Q: The target is the DUF3489 domain-containing protein from Erythrobacteraceae, and the binder is a nanobody. Both chains are numbered sequentially from their first residue.
Target sequence: MTKTKEKKLNSSKANAKRKTKASIVEGLLAREDGASLDAIGKSTGWQTHSSRAFLTGLRKKGCELVRYKDGQGASIYKLTSRNVDEGTS
Starting nanobody, the first running best: QVQLVESGGGLVQTGGSLRLSCAASGRTSSLNAMGWFRQAPGKEREFVSSILLRNGMTFYANSVKGRFTISRDNAKNTVYLQMNSLKAEDTAVYYCAASELPSLDIESPEPYAYWGQGTQVTVSS

The two are predicted to dock like this:
Amino acid sequence: MTKTKEKKLNSSKANAKRKTKASIVEGLLAREDGASLDAIGKSTGWQTHSSRAFLTGLRKKGCELVRYKDGQGASIYKLTSRNVDEGTS
Amino acid sequence: QVQLVESGGGLVQTGGSLRLSCAASGRTSSLNAMGWFRQAPGKEREFVSSILLRNGMTFYANSVKGRFTISRDNAKNTVYLQMNSLKAEDTAVYYCAASELPSLDIESPEPYAYWGQGTQVTVSS
């Protein structure tokens, strides 16, 4: 059981702020106003389809998300509970 | 299962206020969201407001934001809709709805498995 701790962390998608894009998006989703796919894309550099796939993945992992529309018809997503159990069954 | 009973509807003048209540009974521990939809004559049922029962987060249709407030009591089995600055276009039958789903499209009626009988709200000049 070899521990190559911090040396491997720099290969795990670290950015200048030391936040993962997933963490950034989860923070946006937790805000009072939630997040649109556009806002997710602007914060991460993801294409719209990647942002949508991320949200689907969160739901499949058991995170609780709600969706609603703003006045222009854009979908807004809001995280209401992080995964109760992200492990395997 | 779960039964929902609305109350508080009635006739009110434009600019007035009403407070709707929705009491849930039965196996309410499985509920994750409760909210309000409305249906005016000749229109489809539309979303008004909803609240998540676990954390108290609230959601509003743009047409009522700033005028309506959804809330719940501490027991989490009753929700209220305070309707202020009422307009003629708010005239509708208001339905309480509840969902057991942990993730849902808040504004779509499909996730809501339980519905009340409705209460009439009429806003006149």
Nobody has measured binding here: every structure and every effect discussed is the output of a prediction model. If you have time, could you check for me whether L52H+F59W+I106Y gives the target a stronger partner than the running best?

A: No, a much weaker one is predicted, so the running best stays as it is. L52 and F59 in CDR2 and I106 in CDR3 all pack on the target's V66; L52 also reaches T80, F59 reaches Y68, and I106's backbone hydrogen-bonds with R67. The mutant has no confidently placed interface. Polar histidine and two bulkier aromatics probably suit this greasy patch poorly, though the three can't be separated.

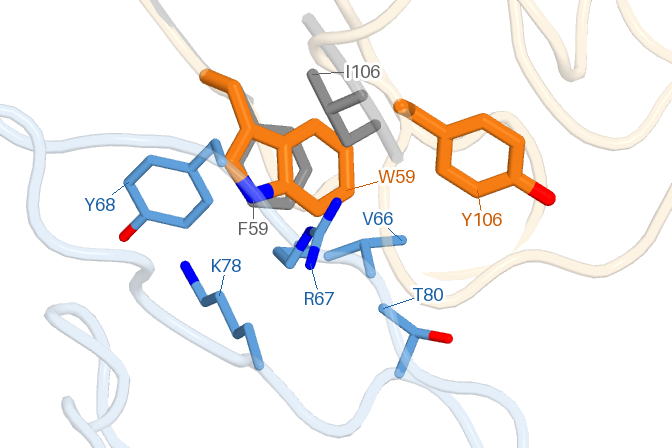
The old side chains are gray, the new ones (F59W and I106Y) orange and the target's residues blue, including V66, Y68 and T80, with the mutant laid onto the earlier design's pose. The close-ups each come from a single predicted structure, whose polar contacts are dashed; some don't hold up in repeat predictions, and the text doesn't count them.

Q: Tell me whether S103D+I106V, both in CDR3, leaves the binder binding the target better or worse than the running best.

A: Worse, by prediction, and neither mutation is kept. S103 packs on the target's R59 and L65, and its side chain hydrogen-bonds to the backbone of C63 and L65. I106 packs on V66. No reliable pose comes back for the mutant. Valine keeps I106's greasy character but is smaller, while aspartate puts a charge where a small neutral group sat; either could be responsible.

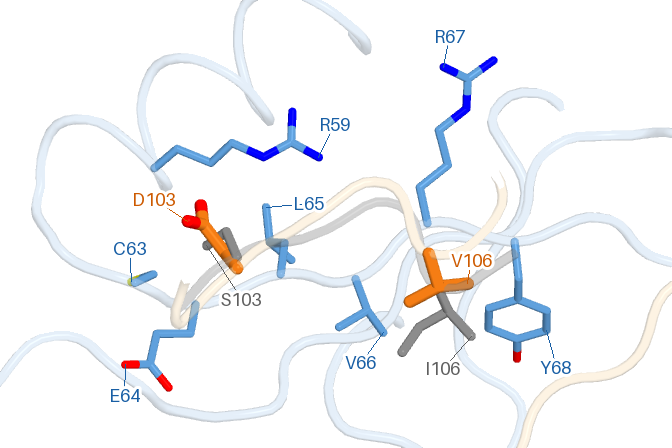
S103D and I106V, shown with the target's R59, L65 and V66.

Q: Is T58I+F59Y, a neighboring pair in CDR2, tolerated without loss of affinity?

A: Yes, tolerated, with predicted affinity about unchanged; the running best is not replaced. Position 58 has no steady target contact before or after. Y59 still packs on the target's Y68 but loses V66, and L52 loses T80. Meanwhile N62 gains a hydrogen bond to the backbone of G71, which may offset those losses. Tyrosine keeps the aromatic ring, probably why it can stand in for phenylalanine here.

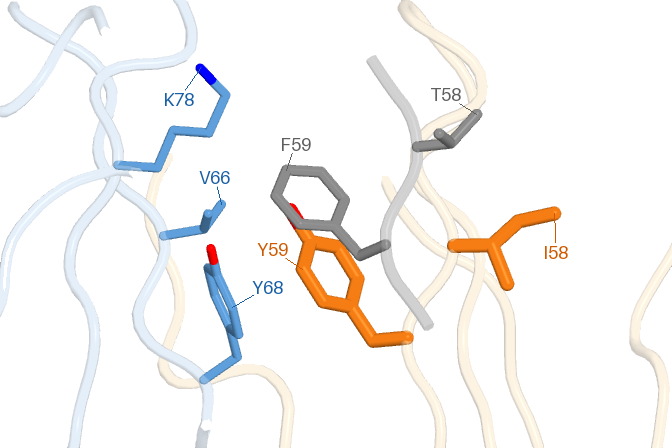
T58I and F59Y, shown with the target's V66, Y68 and K78.

Q: Could you check whether R54L+F59H, also in CDR2, makes a stronger partner than the running best?

A: No, a far weaker one is predicted, and the running best stands. R54 forms a salt bridge with the target's E64, and F59 packs on V66 and Y68. The model finds no trustworthy placement for the mutant. Leucine can't pair with E64's charge, and histidine is more polar than phenylalanine, so both changes plausibly hurt; their shares are unknown.

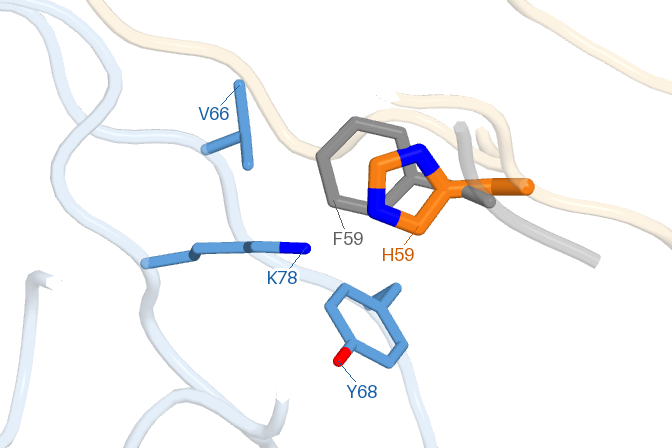
F59H, shown with the target's V66, Y68 and K78.

Q: Does S103A+I106P, in CDR3, leave the binder binding better or worse?

A: Much worse, the model predicts, so neither mutation is carried forward. S103's side chain hydrogen-bonds to the backbone of the target's C63 and L65, and I106's backbone pairs with R67. The mutant's interface can't be placed with confidence. Alanine has no hydroxyl to make the first bonds, and proline lacks the backbone N–H that most residues have, so either loss may matter.

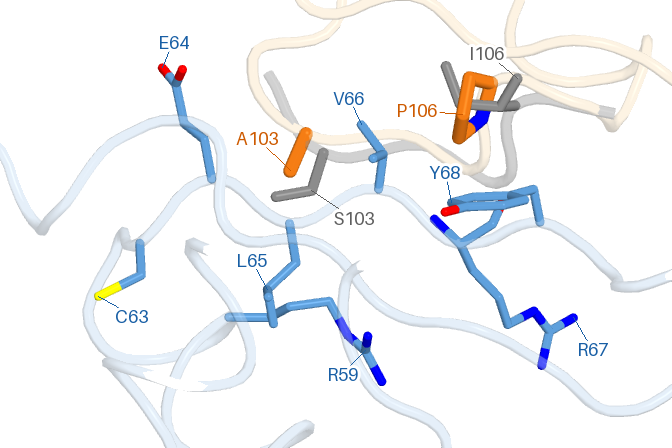
S103A and I106P, laid onto the earlier design's pose, with the target's C63, L65, V66 and R67.

Q: Is L104F+I106Y tolerated without loss of affinity?

A: No, a large loss is predicted, and the running best is unchanged. L104 contributes backbone hydrogen bonds with the target's L65 and R67; I106 packs on V66 and has its own backbone bond with R67. None of this is confidently recovered in the mutant. Larger aromatic side chains may disturb this stretch of CDR3, but the pair doesn't show which one does more harm.

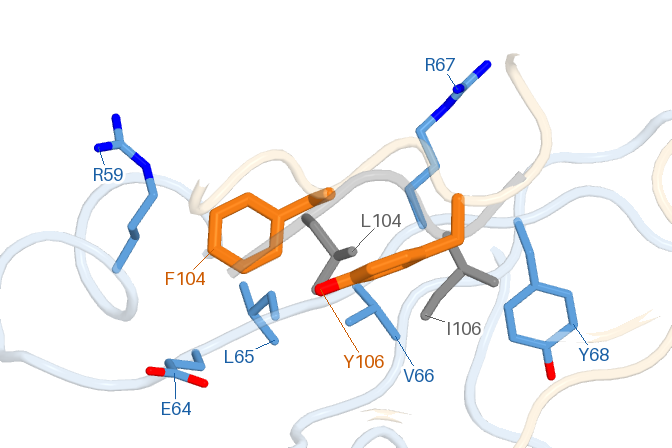
L104F and I106Y, shown with the target's L65, V66 and R67.

Q: If you have time, check P102F+D105Y too. Is that CDR3 mutant a stronger partner for the target?

A: No, a weaker one is predicted, and neither mutation is kept. P102 packs on the target's E64, while D105 packs on R67 and forms a salt bridge with it. The mutant yields no dependable pose. Tyrosine can't supply the negative charge that pairs with R67, a likely part of the problem, though the bulk of F102 may contribute as well.

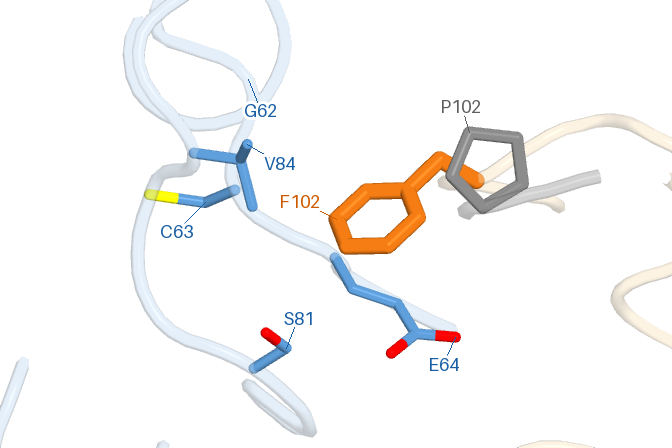
P102F, shown with the target's C63 and E64.

Q: Tell me whether R54T+S103Y+I106D binds better or worse than the running best.

A: Far worse, by prediction; the running best holds. R54 in CDR2 pairs with the target's E64, S103 in CDR3 fits against R59 and L65, and I106 in CDR3 packs on V66. The model can't settle the mutant's interface. Threonine drops the positive charge, tyrosine is much larger than serine, and aspartate puts a charge against a greasy valine. Any of the three could be costly.

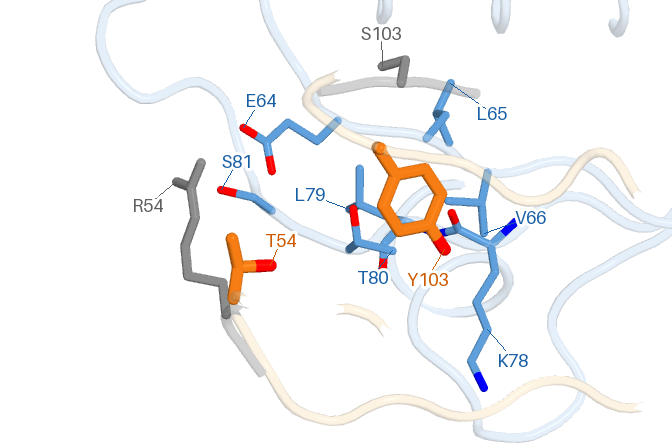
R54T and S103Y, laid onto the earlier design's pose, with the target's E64, L65 and T80.

Q: Is N55T+D105Q, one mutation in CDR2 and one in CDR3, tolerated without loss of affinity?

A: Yes, with predicted affinity about the same, so the running best is not replaced. N55's hydrogen bond to the backbone of the target's T80 fades to a faint touch from T55. Q105 still packs on R67 and swaps the salt bridge for a hydrogen bond. S103 loses L65, while I106 gains R67 and Y68. Glutamine is uncharged but polar, which may be enough to keep R67 engaged.

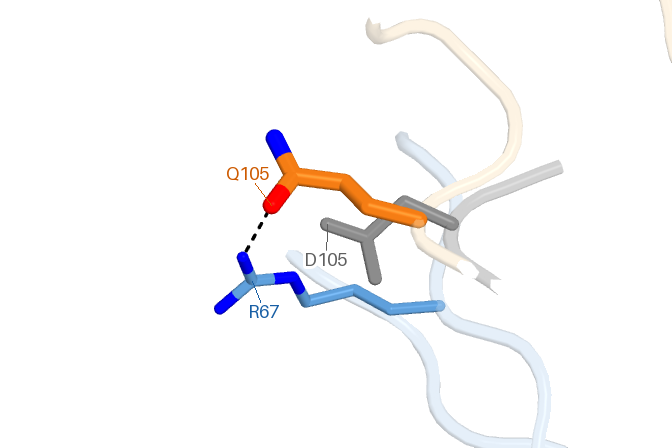
D105Q, shown with the target's R67.

Q: Could you check whether L52I+N55V, both in CDR2, gives a stronger partner than the running best?

A: Yes, a stronger one is predicted, and this mutant becomes the running best. I52 packs on the target's V66 and T80 just as L52 did. V55 only grazes T80, giving up asparagine's hydrogen bond to its backbone. I106 gains Y68, but D105 stops packing on R67. These contacts don't clearly explain the gain, and the two mutations aren't separated.

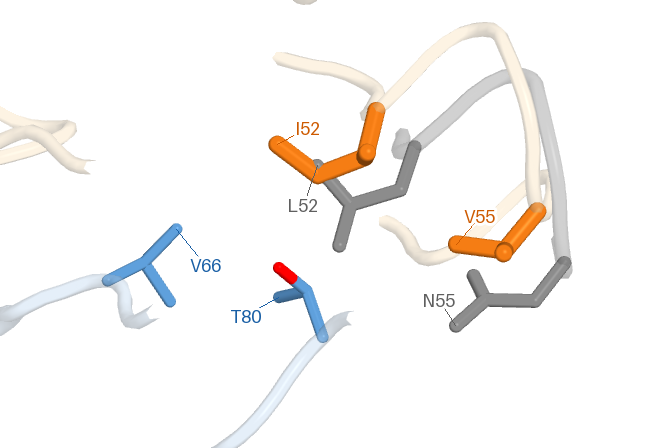
L52I and N55V, shown with the target's V66 and T80.

Q: Now N32F+A33P in CDR1, with M57D in CDR2. Better or worse than the running best?

A: Better, by prediction, and all three mutations are carried forward. N32 hardly meets the target's E64, whereas F32 packs on both E64 and V66. Position 33 has no steady target contact either way. M57 packs on K78 and T80; D57 keeps T80 and forms a salt bridge with K78. An added greasy contact and a charge opposite a lysine plausibly help, but the credit can't be divided.

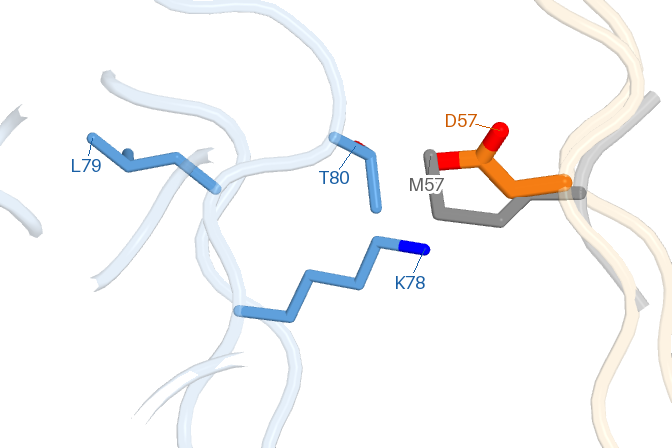
M57D, shown with the target's K78 and T80.

Q: Is D57H+I106N tolerated without loss of affinity?

A: No, predicted affinity drops sharply, and the running best stays. D57 in CDR2 holds the target's K78 through a salt bridge, and I106 in CDR3 packs on V66. The mutant has no confident pose to compare. Histidine lacks the negative charge that K78 was paired with, and asparagine is polar where a greasy side chain sat. Both are likely handicaps, tested only together.

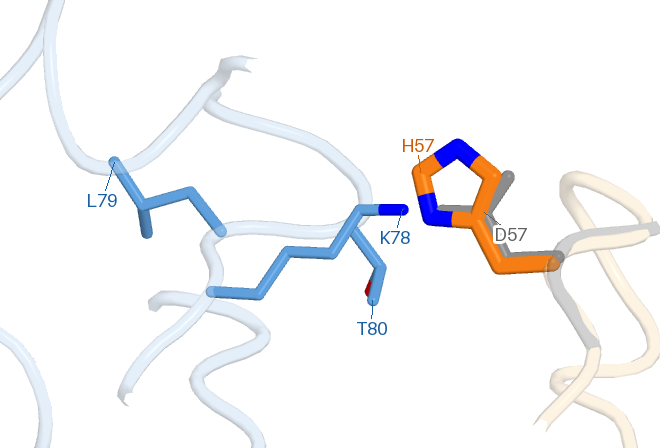
D57H, laid onto the earlier design's pose, with the target's K78 and T80.

Q: Could you check whether D57E+L104F makes a stronger partner?

A: No, a far weaker one is predicted, and neither mutation is kept. D57 pairs with the target's K78, while L104's backbone hydrogen-bonds with L65 and R67. The mutant's interface isn't reliably placed. Glutamate keeps the negative charge, so charge alone doesn't account for the result. The larger ring at 104 is a possible culprit, but glutamate's extra length can't be ruled out.

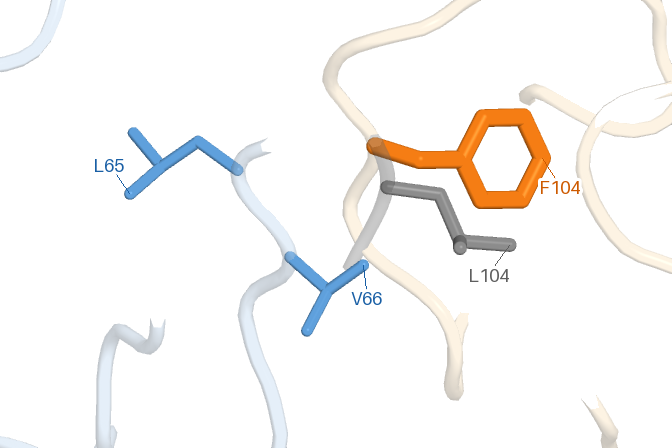
L104F, shown with the target's L65 and V66.

Q: Does F59T+S103R leave the binder binding better or worse?

A: Far worse, the model predicts, so the running best is unchanged. F59 in CDR2 now packs on the target's V66, Y68 and K78. S103 in CDR3 packs on R59 and L65 and hydrogen-bonds to L65's backbone. No credible pose emerges for the mutant. Threonine gives up the aromatic ring, and arginine brings a positive charge near R59; both probably count against it.

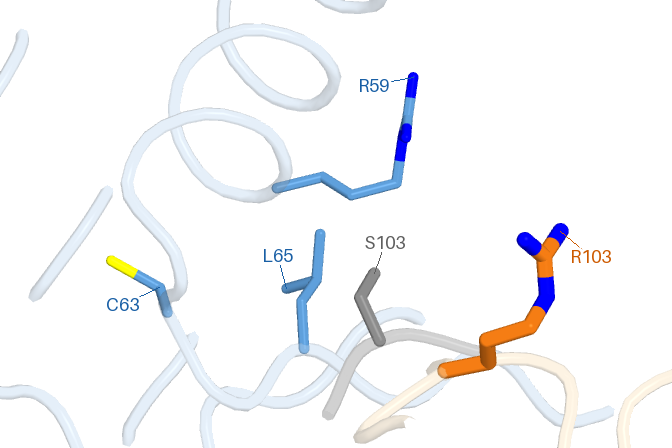
S103R, laid onto the earlier design's pose, with the target's R59, C63 and L65.

Q: Is P102V+I106L, in CDR3, tolerated without loss of affinity?

A: Yes, and predicted affinity even improves; both mutations join the running best. V102 keeps the backbone hydrogen bond with the target's L65 and also packs on E64. L106 repeats I106's contacts, packing on V66 and bonding through its backbone with R67. N62 gains packing on G71, while D57 loses T80 and S103 loses L65. Leucine preserves the greasy character at 106, but which mutation brings the gain is unclear.

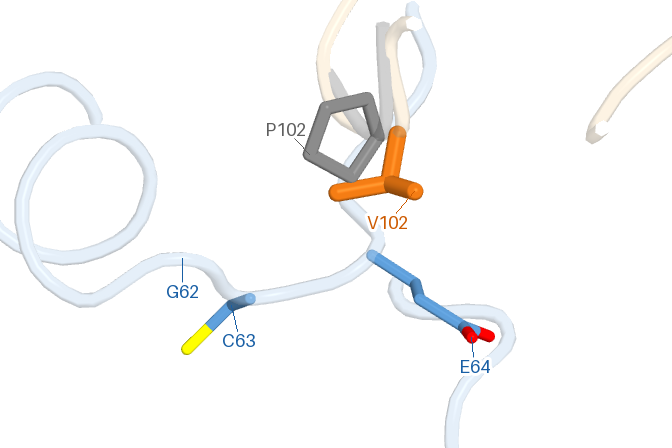
P102V, shown with the target's C63 and E64.

Q: If you have time, is F32D+D57N a stronger partner than the running best?

A: No, a far weaker one is predicted, and the running best stands. F32 in CDR1 packs on the target's E64 and V66, and D57 in CDR2 now forms salt bridges with both K78 and R82. The mutant can't be placed with confidence. D32 would set a negative charge near E64, and N57 has no charge to offer the two basic residues. Each is a plausible fault.

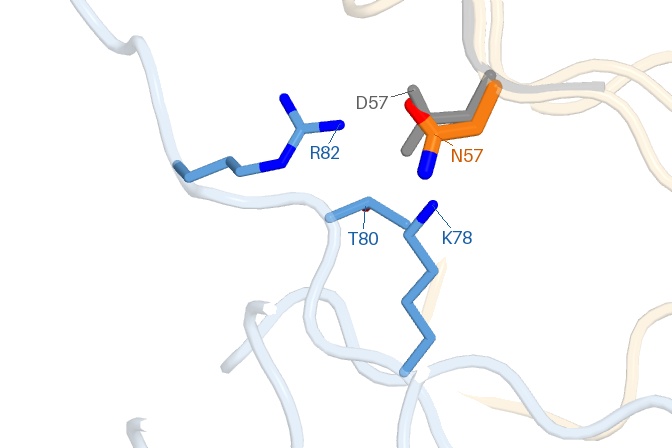
D57N, laid onto the earlier design's pose, with the target's K78, T80 and R82.

Q: Tell me whether F59Y+L106Y binds the target better or worse.

A: Far worse, by prediction, and neither mutation is kept. F59 packs on the target's V66, Y68 and K78; L106 packs on V66 and its backbone bonds with R67. The pose is lost to confident prediction. F59Y was roughly neutral alongside T58I in the starting design, so the bulky, more polar tyrosine at 106 is the likelier problem, though the background has since changed.

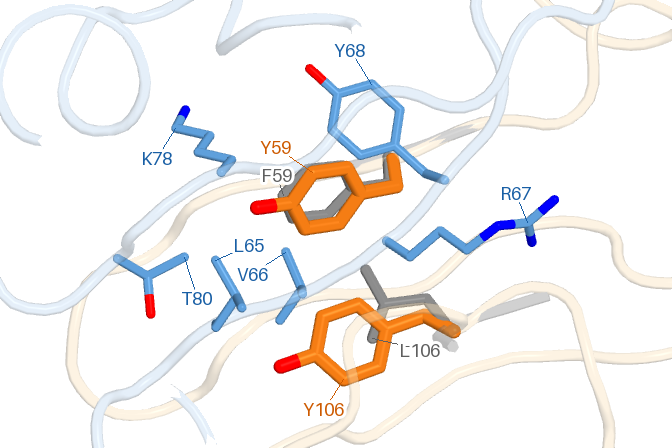
F59Y and L106Y, laid onto the earlier design's pose, with the target's V66, R67 and Y68.

Q: Is V102F+E107D, again in CDR3, tolerated without loss of affinity?

A: No, a large loss is predicted; the running best remains. V102 packs on the target's E64 and its backbone bonds with L65. E107 packs on Y68 and K69, and its side chain hydrogen-bonds to K69's backbone. The mutant gives no firm interface. Phenylalanine is much bulkier than valine, and aspartate is shorter than glutamate, so either may upset the fit.

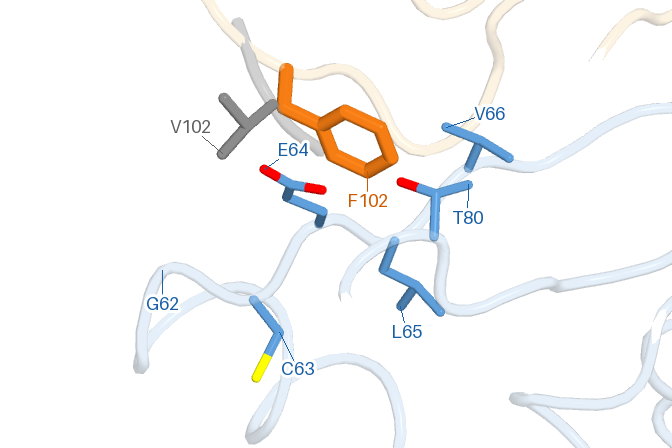
V102F, laid onto the earlier design's pose, with the target's E64, L65 and V66.

Q: Could you check whether F32W+V102F+L104W gives a stronger partner than the running best?

A: No, a far weaker one is predicted, and none of the three is kept. F32 packs on the target's E64 and V66, V102 on E64, and the backbones of V102 and L104 hydrogen-bond with L65, L104's also with R67. The mutant has no confident arrangement. Three larger aromatic side chains probably crowd this region, but the result doesn't say which matters most.

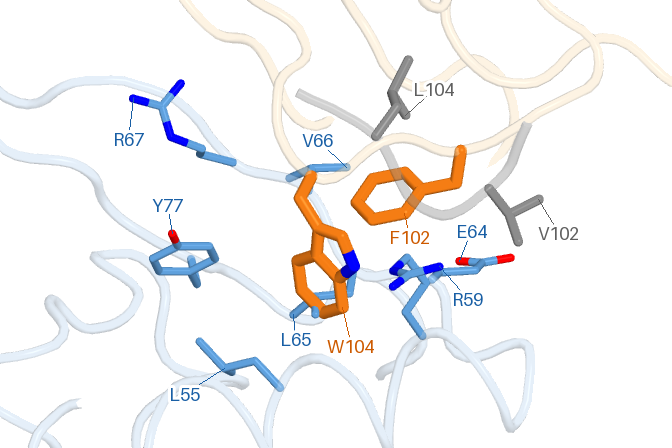
V102F and L104W, laid onto the earlier design's pose, with the target's E64, L65 and R67.

Q: Which design is the overall best, then?

A: The one that took its last changes from P102V+I106L. It also carries L52I, N55V, N32F, A33P and M57D, and is predicted to bind far more strongly than the starting nanobody.
Final sequence: QVQLVESGGGLVQTGGSLRLSCAASGRTSSLFPMGWFRQAPGKEREFVSSIILRVGDTFYANSVKGRFTISRDNAKNTVYLQMNSLKAEDTAVYYCAASELVSLDLESPEPYAYWGQGTQVTVSS

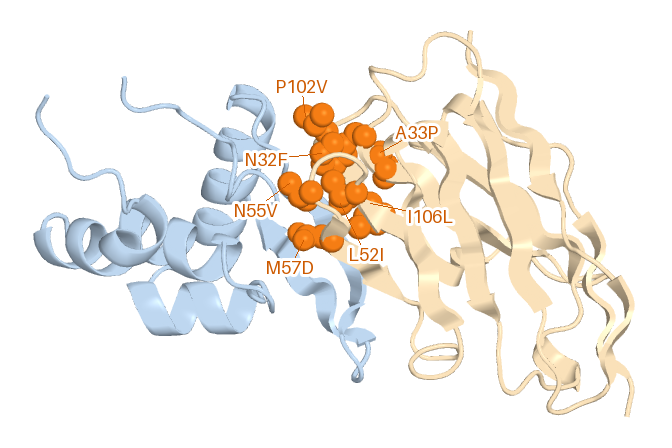
The whole final complex, with the target pale blue, the binder pale orange and the side chains that differ from the start as orange spheres.

Q: What does this target want from a binder?

A: The predictions favor a CDR3 that runs its backbone along the target's L65 and R67, with greasy side chains against V66. At 106, isoleucine or leucine works; every mutant with a polar, aromatic or proline replacement there does poorly, and valine is doubtful. Keep leucine at 104, where aromatics appear only in failing mutants, and something compact at 102, proline or valine rather than phenylalanine. Serine at 103 looks hard to replace: smaller, larger and charged substitutes all sit in weaker mutants.

Charges should answer the target's own. R54 faces E64, D105 faces R67, where glutamine seems acceptable, and D57 faces K78 and R82. Every replacement tried for D57 fails, even glutamate, but always beside another mutation. E107 is best left alone, on thinner evidence.

In CDR2, position 59 wants an aromatic ring, with phenylalanine the safest and tyrosine possible; position 52 wants a greasy leucine or isoleucine. In CDR1, phenylalanine at 32 suits E64 and V66. Avoid stray charge or extra bulk against the V66 patch. Since nearly all these mutations were tried in company, treat each lesson as a predicted tendency, not a proven rule.